The target was the type IV pilus assembly protein PilZ, from bacteria.

Target sequence: MIQRPLTQPPKGFTVWQTADLGVPDRTGRLAWHRTRVEDFTPDGQRVVVGWPMVQLAYVFVHRGDPVYLGATVPDDALYVVPCEVVATVLEPQARLVLAPVGNWERMQRREHCRVAVTIAPEEILLLPAEGEPQPLRGLIVDLSAGGVRLRLSQPLRPGDRLALRFALPNATQPIGAVAVVRRVTPLEHADPPRWDHGCQFERLDRRTEDVIVRFVFQRQRECARQTRAG

Starting binder sequence: MKEELMELLKSGEITERDINNLKAVIKAGDEEYARLLAEGAKEQGENADLFIKIATEMMKKAKTEEERRKLAEELLELLRKYRREKSQ

All structures and binding effects described here were predicted by computation, not measured.

Step 1 introduced R17Q in helix 2 of the binder, where the arginine lay near target R219. The model indicated a much stronger interface. Q17 rested against target I119 and P169 and hydrogen-bonded to the A167 backbone, while binder E16 and N20 gained contacts with the same loop. Relief of repulsion between the two arginines probably let the helix settle there. This variant became the template, the running best on which further mutations were made.

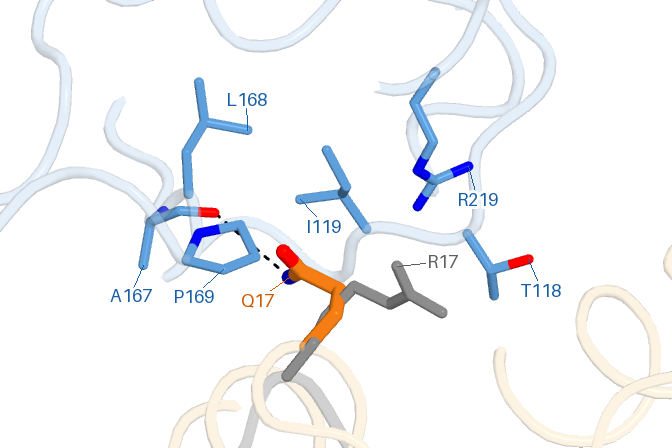
R17Q, with the old side chain in gray, the new one in orange and target residues, including I119, A167, P169 and R219, in blue. Here and below, any dashes link polar atoms that lie close in one sampled model; some don't hold up in repeat predictions, and the text doesn't count them.

Step 2 combined N21L+A24V+Y33L+E46K. Binder N21 had hydrogen-bonded to the target backbone at T118 and A120, and Y33 at P121 and G138; A24 had touched target A120, and E46 had hydrogen-bonded to target T118. The predicted effect on binding was strongly unfavorable. The variant could not be placed reliably, perhaps because several polar anchors were removed together, and it was set aside.

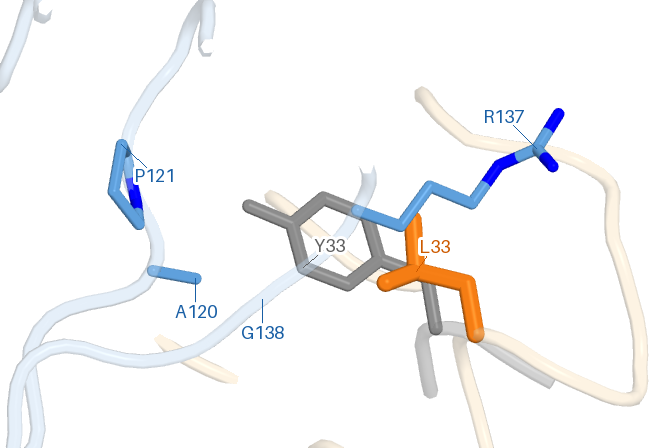
Y33L beside target A120, P121, R137 and G138.

Step 3 made Q44A in helix 3, where the glutamine only grazed target A116, V117, T118 and V141. The computed change in binding was a large decrease, and no dependable pose emerged. Such light contacts hardly explained this, although in the starting design Q44 had hydrogen-bonded to the target backbone at V117 and V141.

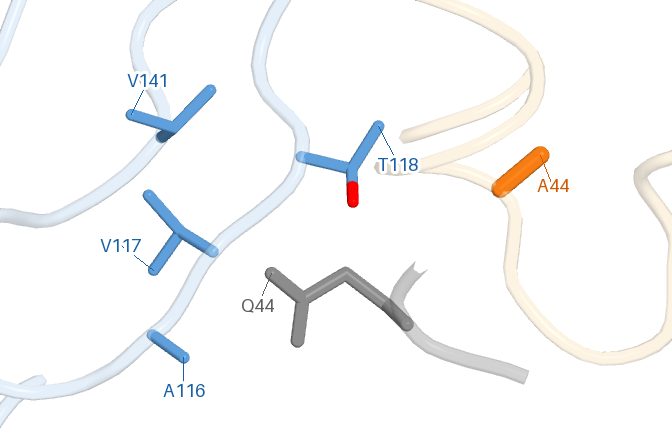
Q44A, laid onto the template's pose, near target A116, V117, T118 and V141.

Step 4 tested N21I, replacing the amide that bonded to the backbone of target T118 and A120. As modelled, this was a large loss for binding. I21 merely leaned on target T118, and binder Q17 and N20 lost contact with target A167. An isoleucine side chain cannot form hydrogen bonds, which probably left the target backbone without a partner.

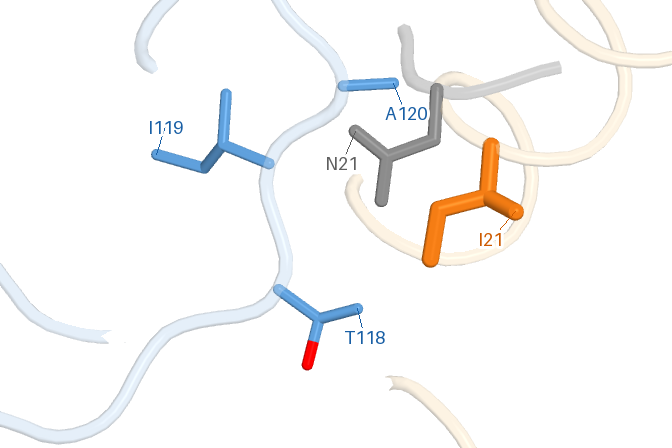
N21I beside target T118, I119 and A120.

Step 5 made Y33I in helix 3. The tyrosine had lain against target A120, R137 and G138 and bonded to the backbone of P121 and G138. The model indicated a much weaker interface. I33 scarcely reached the target, the pose shifted, and binder L36 lost contact with target L139 and R151. A short, branched hydrophobic side chain seemed to seat this helix poorly.

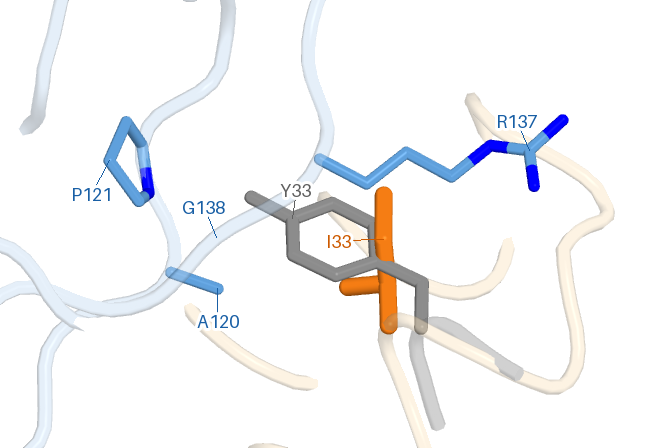
Y33I beside target A120, P121, R137 and G138.

Step 6 introduced N21Y at the asparagine that bridged target T118 and A120. The predicted effect was strongly unfavorable for binding. Y21 hydrogen-bonded to T118 and touched A120, but the binder moved, and its Q17 lost contact with target I119 and A167. The ring was probably too large to reproduce the asparagine's geometry.

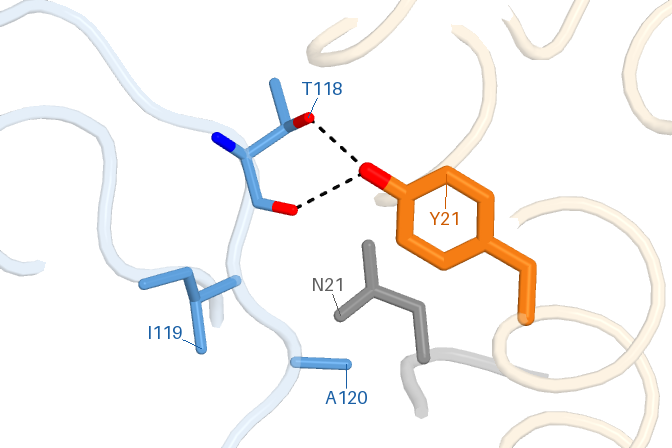
N21Y beside target T118, I119 and A120.

Step 7 placed Q44M at the light contact with target A116 to T118 and V141. Computed binding decreased sharply, and the model found no reliable arrangement for the complex. Methionine is about as long as glutamine, so reach alone appeared insufficient.

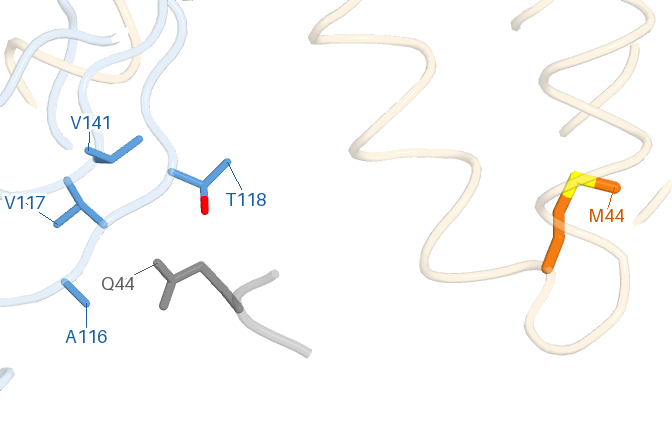
Q44M, laid onto the template's pose, near target A116, V117, T118 and V141.

Step 8 tried Q44L against the same target residues. As modelled, it was a large loss for binding, again without a trustworthy pose. The agreement among alanine, methionine and leucine suggested that the polar amide mattered, perhaps as a partner for the target backbone. The template kept Q44.

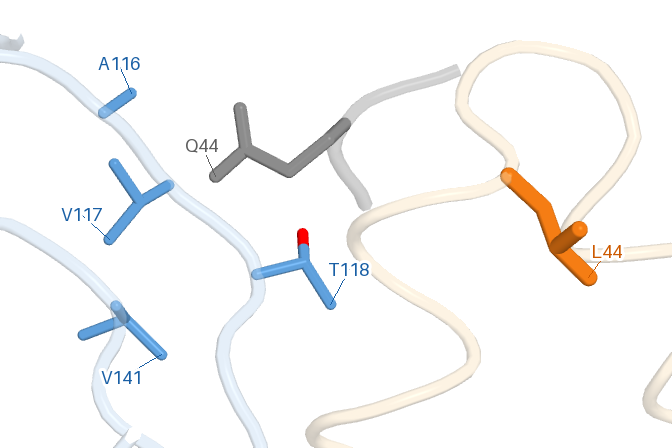
Q44L, laid onto the template's pose, near target A116, V117, T118 and V141.

Step 9 combined M6F+K27M+A28Y+E43K. Binder M6 and K27 had made no persistent target contact, A28 had brushed target R137, and E43 had formed a salt bridge with target R151. The model indicated a weaker interface. Y28 met target E122 and made a backbone hydrogen bond to R137, while F6 and M27 stayed unengaged and K43 lost the salt bridge. No single mutation could be blamed, and the set was dropped.

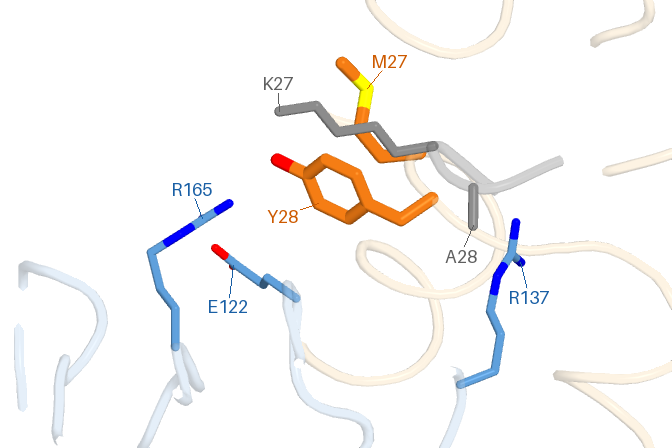
A28Y and K27M near target E122, R137 and R165.

Step 10 combined A24E+Y33T+L36Y+E46W. Binder A24 and Y33 had shared target A120, L36 had nestled among target G138, L139, R151 and R194, and E46 had bonded to target T118. The predicted effect on binding was strongly unfavorable. Three enlarged side chains may have crowded the interface, but the pose was too uncertain to tell.

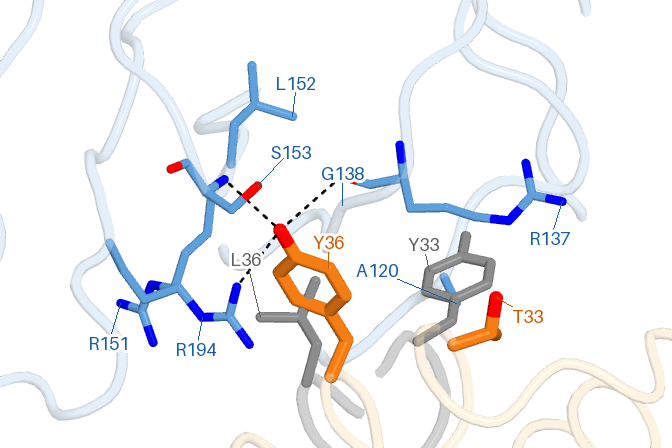
L36Y and Y33T near target A120, R137, G138, R151 and R194.

Step 11 made Q17L, where glutamine touched target I119 and P169 and bonded to the A167 backbone. The computed change in binding was a decrease. L17 kept the nonpolar contacts and added target F215, but the backbone bond disappeared, as did the bond from binder E46 to target T118. The extra hydrophobic contact apparently did not repay these losses.

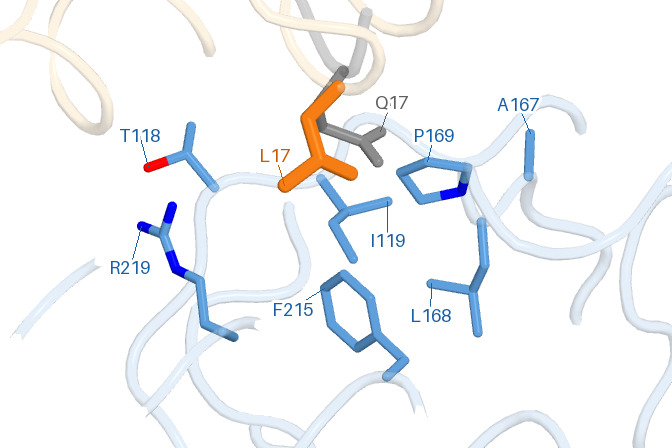
Q17L among target I119, A167, P169, F215 and R219.

Step 12 combined E32D+E39L+E43D+E46K. Binder E32 and E39 had formed salt bridges with target R194, E43 had paired with target R151, and E46 had bonded to target T118. As modelled, the set was a loss for binding. D43 bridged both arginines and L39 touched target P192 and R194, but D32 and K46 disengaged and binder L36 lost most of its contacts. Thinning the acidic face opposite these arginines may have contributed.

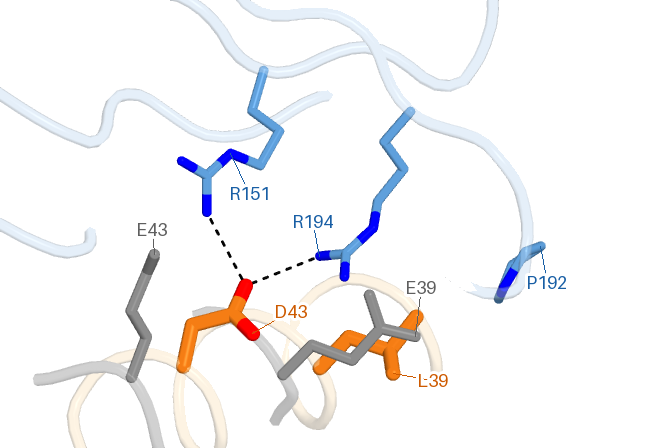
E39L and E43D near target R151, P192 and R194.

Step 13 introduced A41M in helix 3, where alanine scarcely reached target T118. The model indicated a stronger interface. M41 lay against T118, probably filling space that alanine had left empty, although binder E16 lost contact with target P169. The template now carried R17Q+A41M.

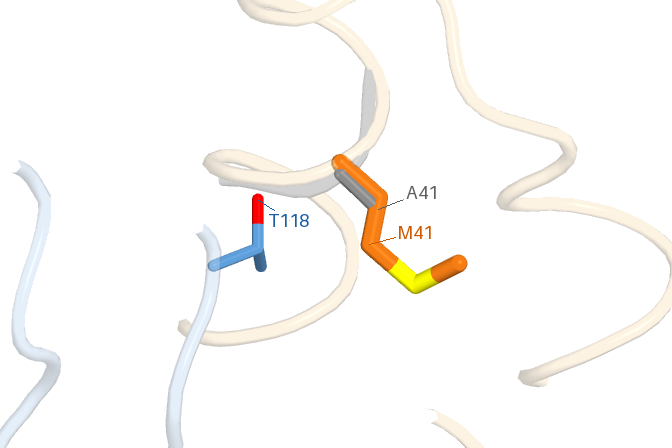
A41M beside target T118.

Step 14 tested Y33N, removing the tyrosine that contacted target R137 and bonded to the backbone of P121 and G138. The predicted effect was roughly neutral for binding. N33 kept only the R137 contact, and binder L37 lost target A120. The tyrosine's hydrogen bonds thus seemed dispensable in this template, though the contacts did not explain why asparagine fared better than isoleucine had in the earlier one. The mutation was not adopted.

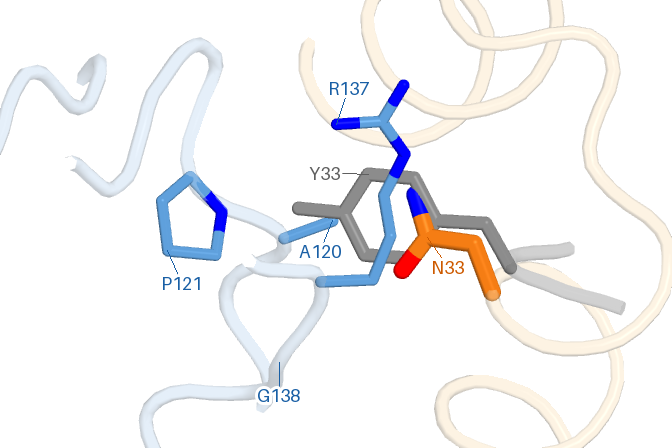
Y33N beside target A120, P121, R137 and G138.

Step 15 made M41T at the methionine resting on target T118. Computed binding decreased. T41 only skimmed T118, and binder D30, E46 and K86 lost interactions with target R137, T118 and D25, respectively. Like alanine, threonine was probably too short.

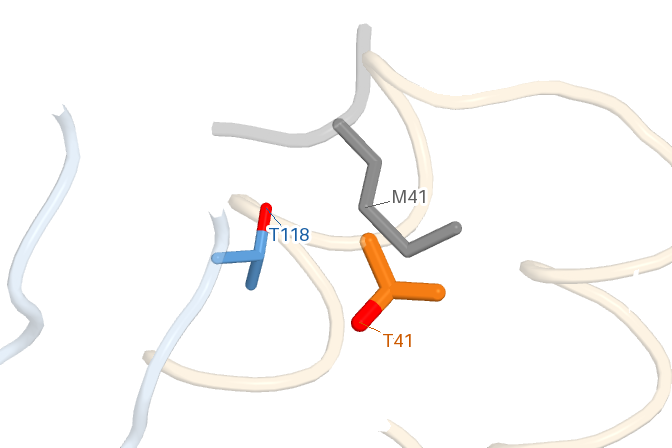
M41T beside target T118.

Step 16 introduced K86M in helix 5, where the lysine formed a salt bridge with target D25. As modelled, this made little difference to binding. M86 lay against target R26 and T27 instead, plausibly trading one peripheral contact for another. The template kept K86.

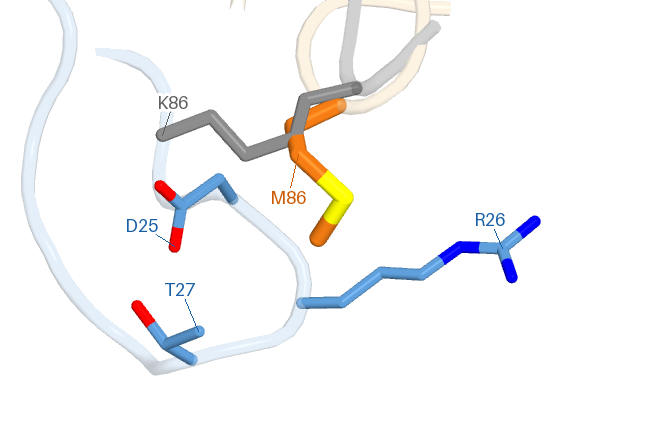
K86M near target D25, R26 and T27.

Step 17 combined N20Y+Y33F+L37V+E43K. Binder N20 had touched target A167, Y33 had bonded to target P121 and G138, L37 had contacted target A120 and L139, and E43 had paired with target R151. The model indicated a stronger interface. Y20 rested on A167, F33 on A120 and R137, and V37 on L139, while binder Q44 hydrogen-bonded to the target V117 backbone. A better fit may have outweighed the lost salt bridge and hydroxyl bonds, but no mutation was tested alone. All four entered the template.

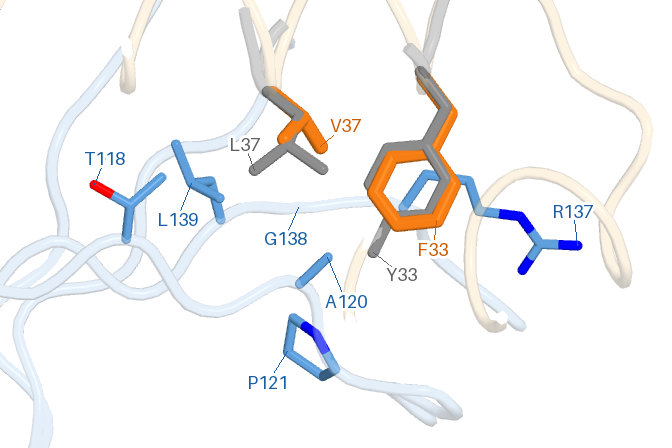
Y33F and L37V near target A120, P121, R137, G138 and L139.

Step 18 made Y20R in helix 2, where the ring lay on target A167. The predicted effect was strongly unfavorable for binding. R20 still touched A167, but binder A24 lost target A120, and binder R83 lost its bond to the target P169 backbone. Positive charge may have been poorly tolerated on this arginine-rich target surface, and Y20 was retained.

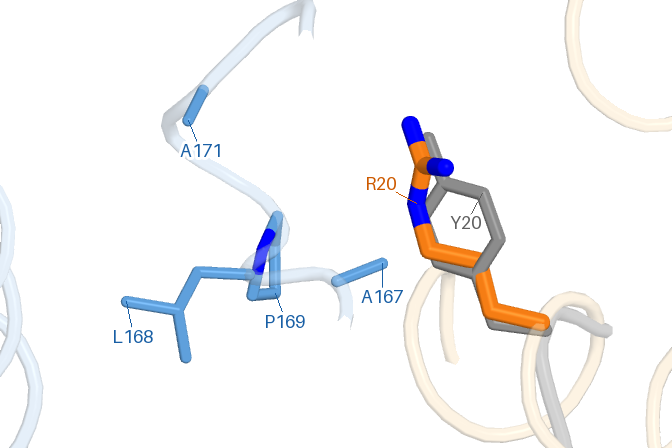
Y20R, with the old binder laid onto the new pose, near target A167, L168, P169 and A171.

The best design overall came from step 17 and carried R17Q+N20Y+Y33F+L37V+A41M+E43K. It was predicted to bind far better than the starting design, with a confidently modelled interface.

Final binder sequence: MKEELMELLKSGEITEQDIYNLKAVIKAGDEEFARLVAEGMKKQGENADLFIKIATEMMKKAKTEEERRKLAEELLELLRKYRREKSQ

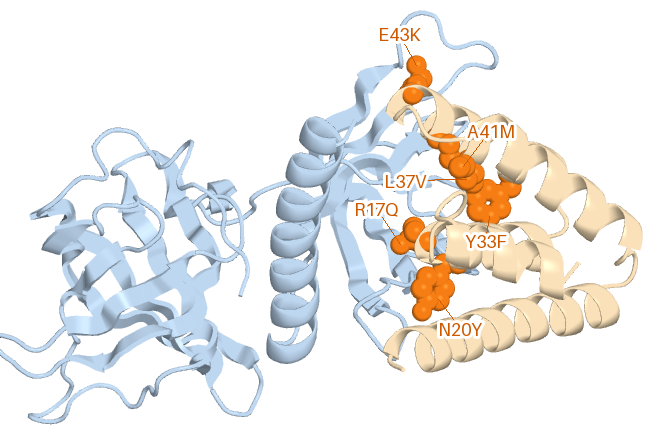
The final complex, with the target in pale blue, the binder in pale orange and side chains that differ from the start as orange spheres.

The predictions favored a binder whose helices 2 and 3 covered target V117 to A120 and R137 to L139, with amides positioned for the target backbone at binder N21 and Q44. At binder position 17, neutral, polar glutamine did better than leucine and far better than arginine. Position 41 favored methionine over shorter residues, although its contact with target T118 was not evident in the final complex. The best design also placed Y20 on target A167, a small A24 on target A120, F33 on target R137, and L36 and V37 on target L139, with E39 and E46 engaging target R194 and T118. Support for these residues came largely from combined mutations. The hydroxyl of binder Y33 and the salt bridges of E43 and K86 appeared dispensable. The predictions argued against arginine at binder position 17 or 20, hydrophobic or bulky replacements for N21, nonpolar replacements for Q44, and isoleucine at position 33.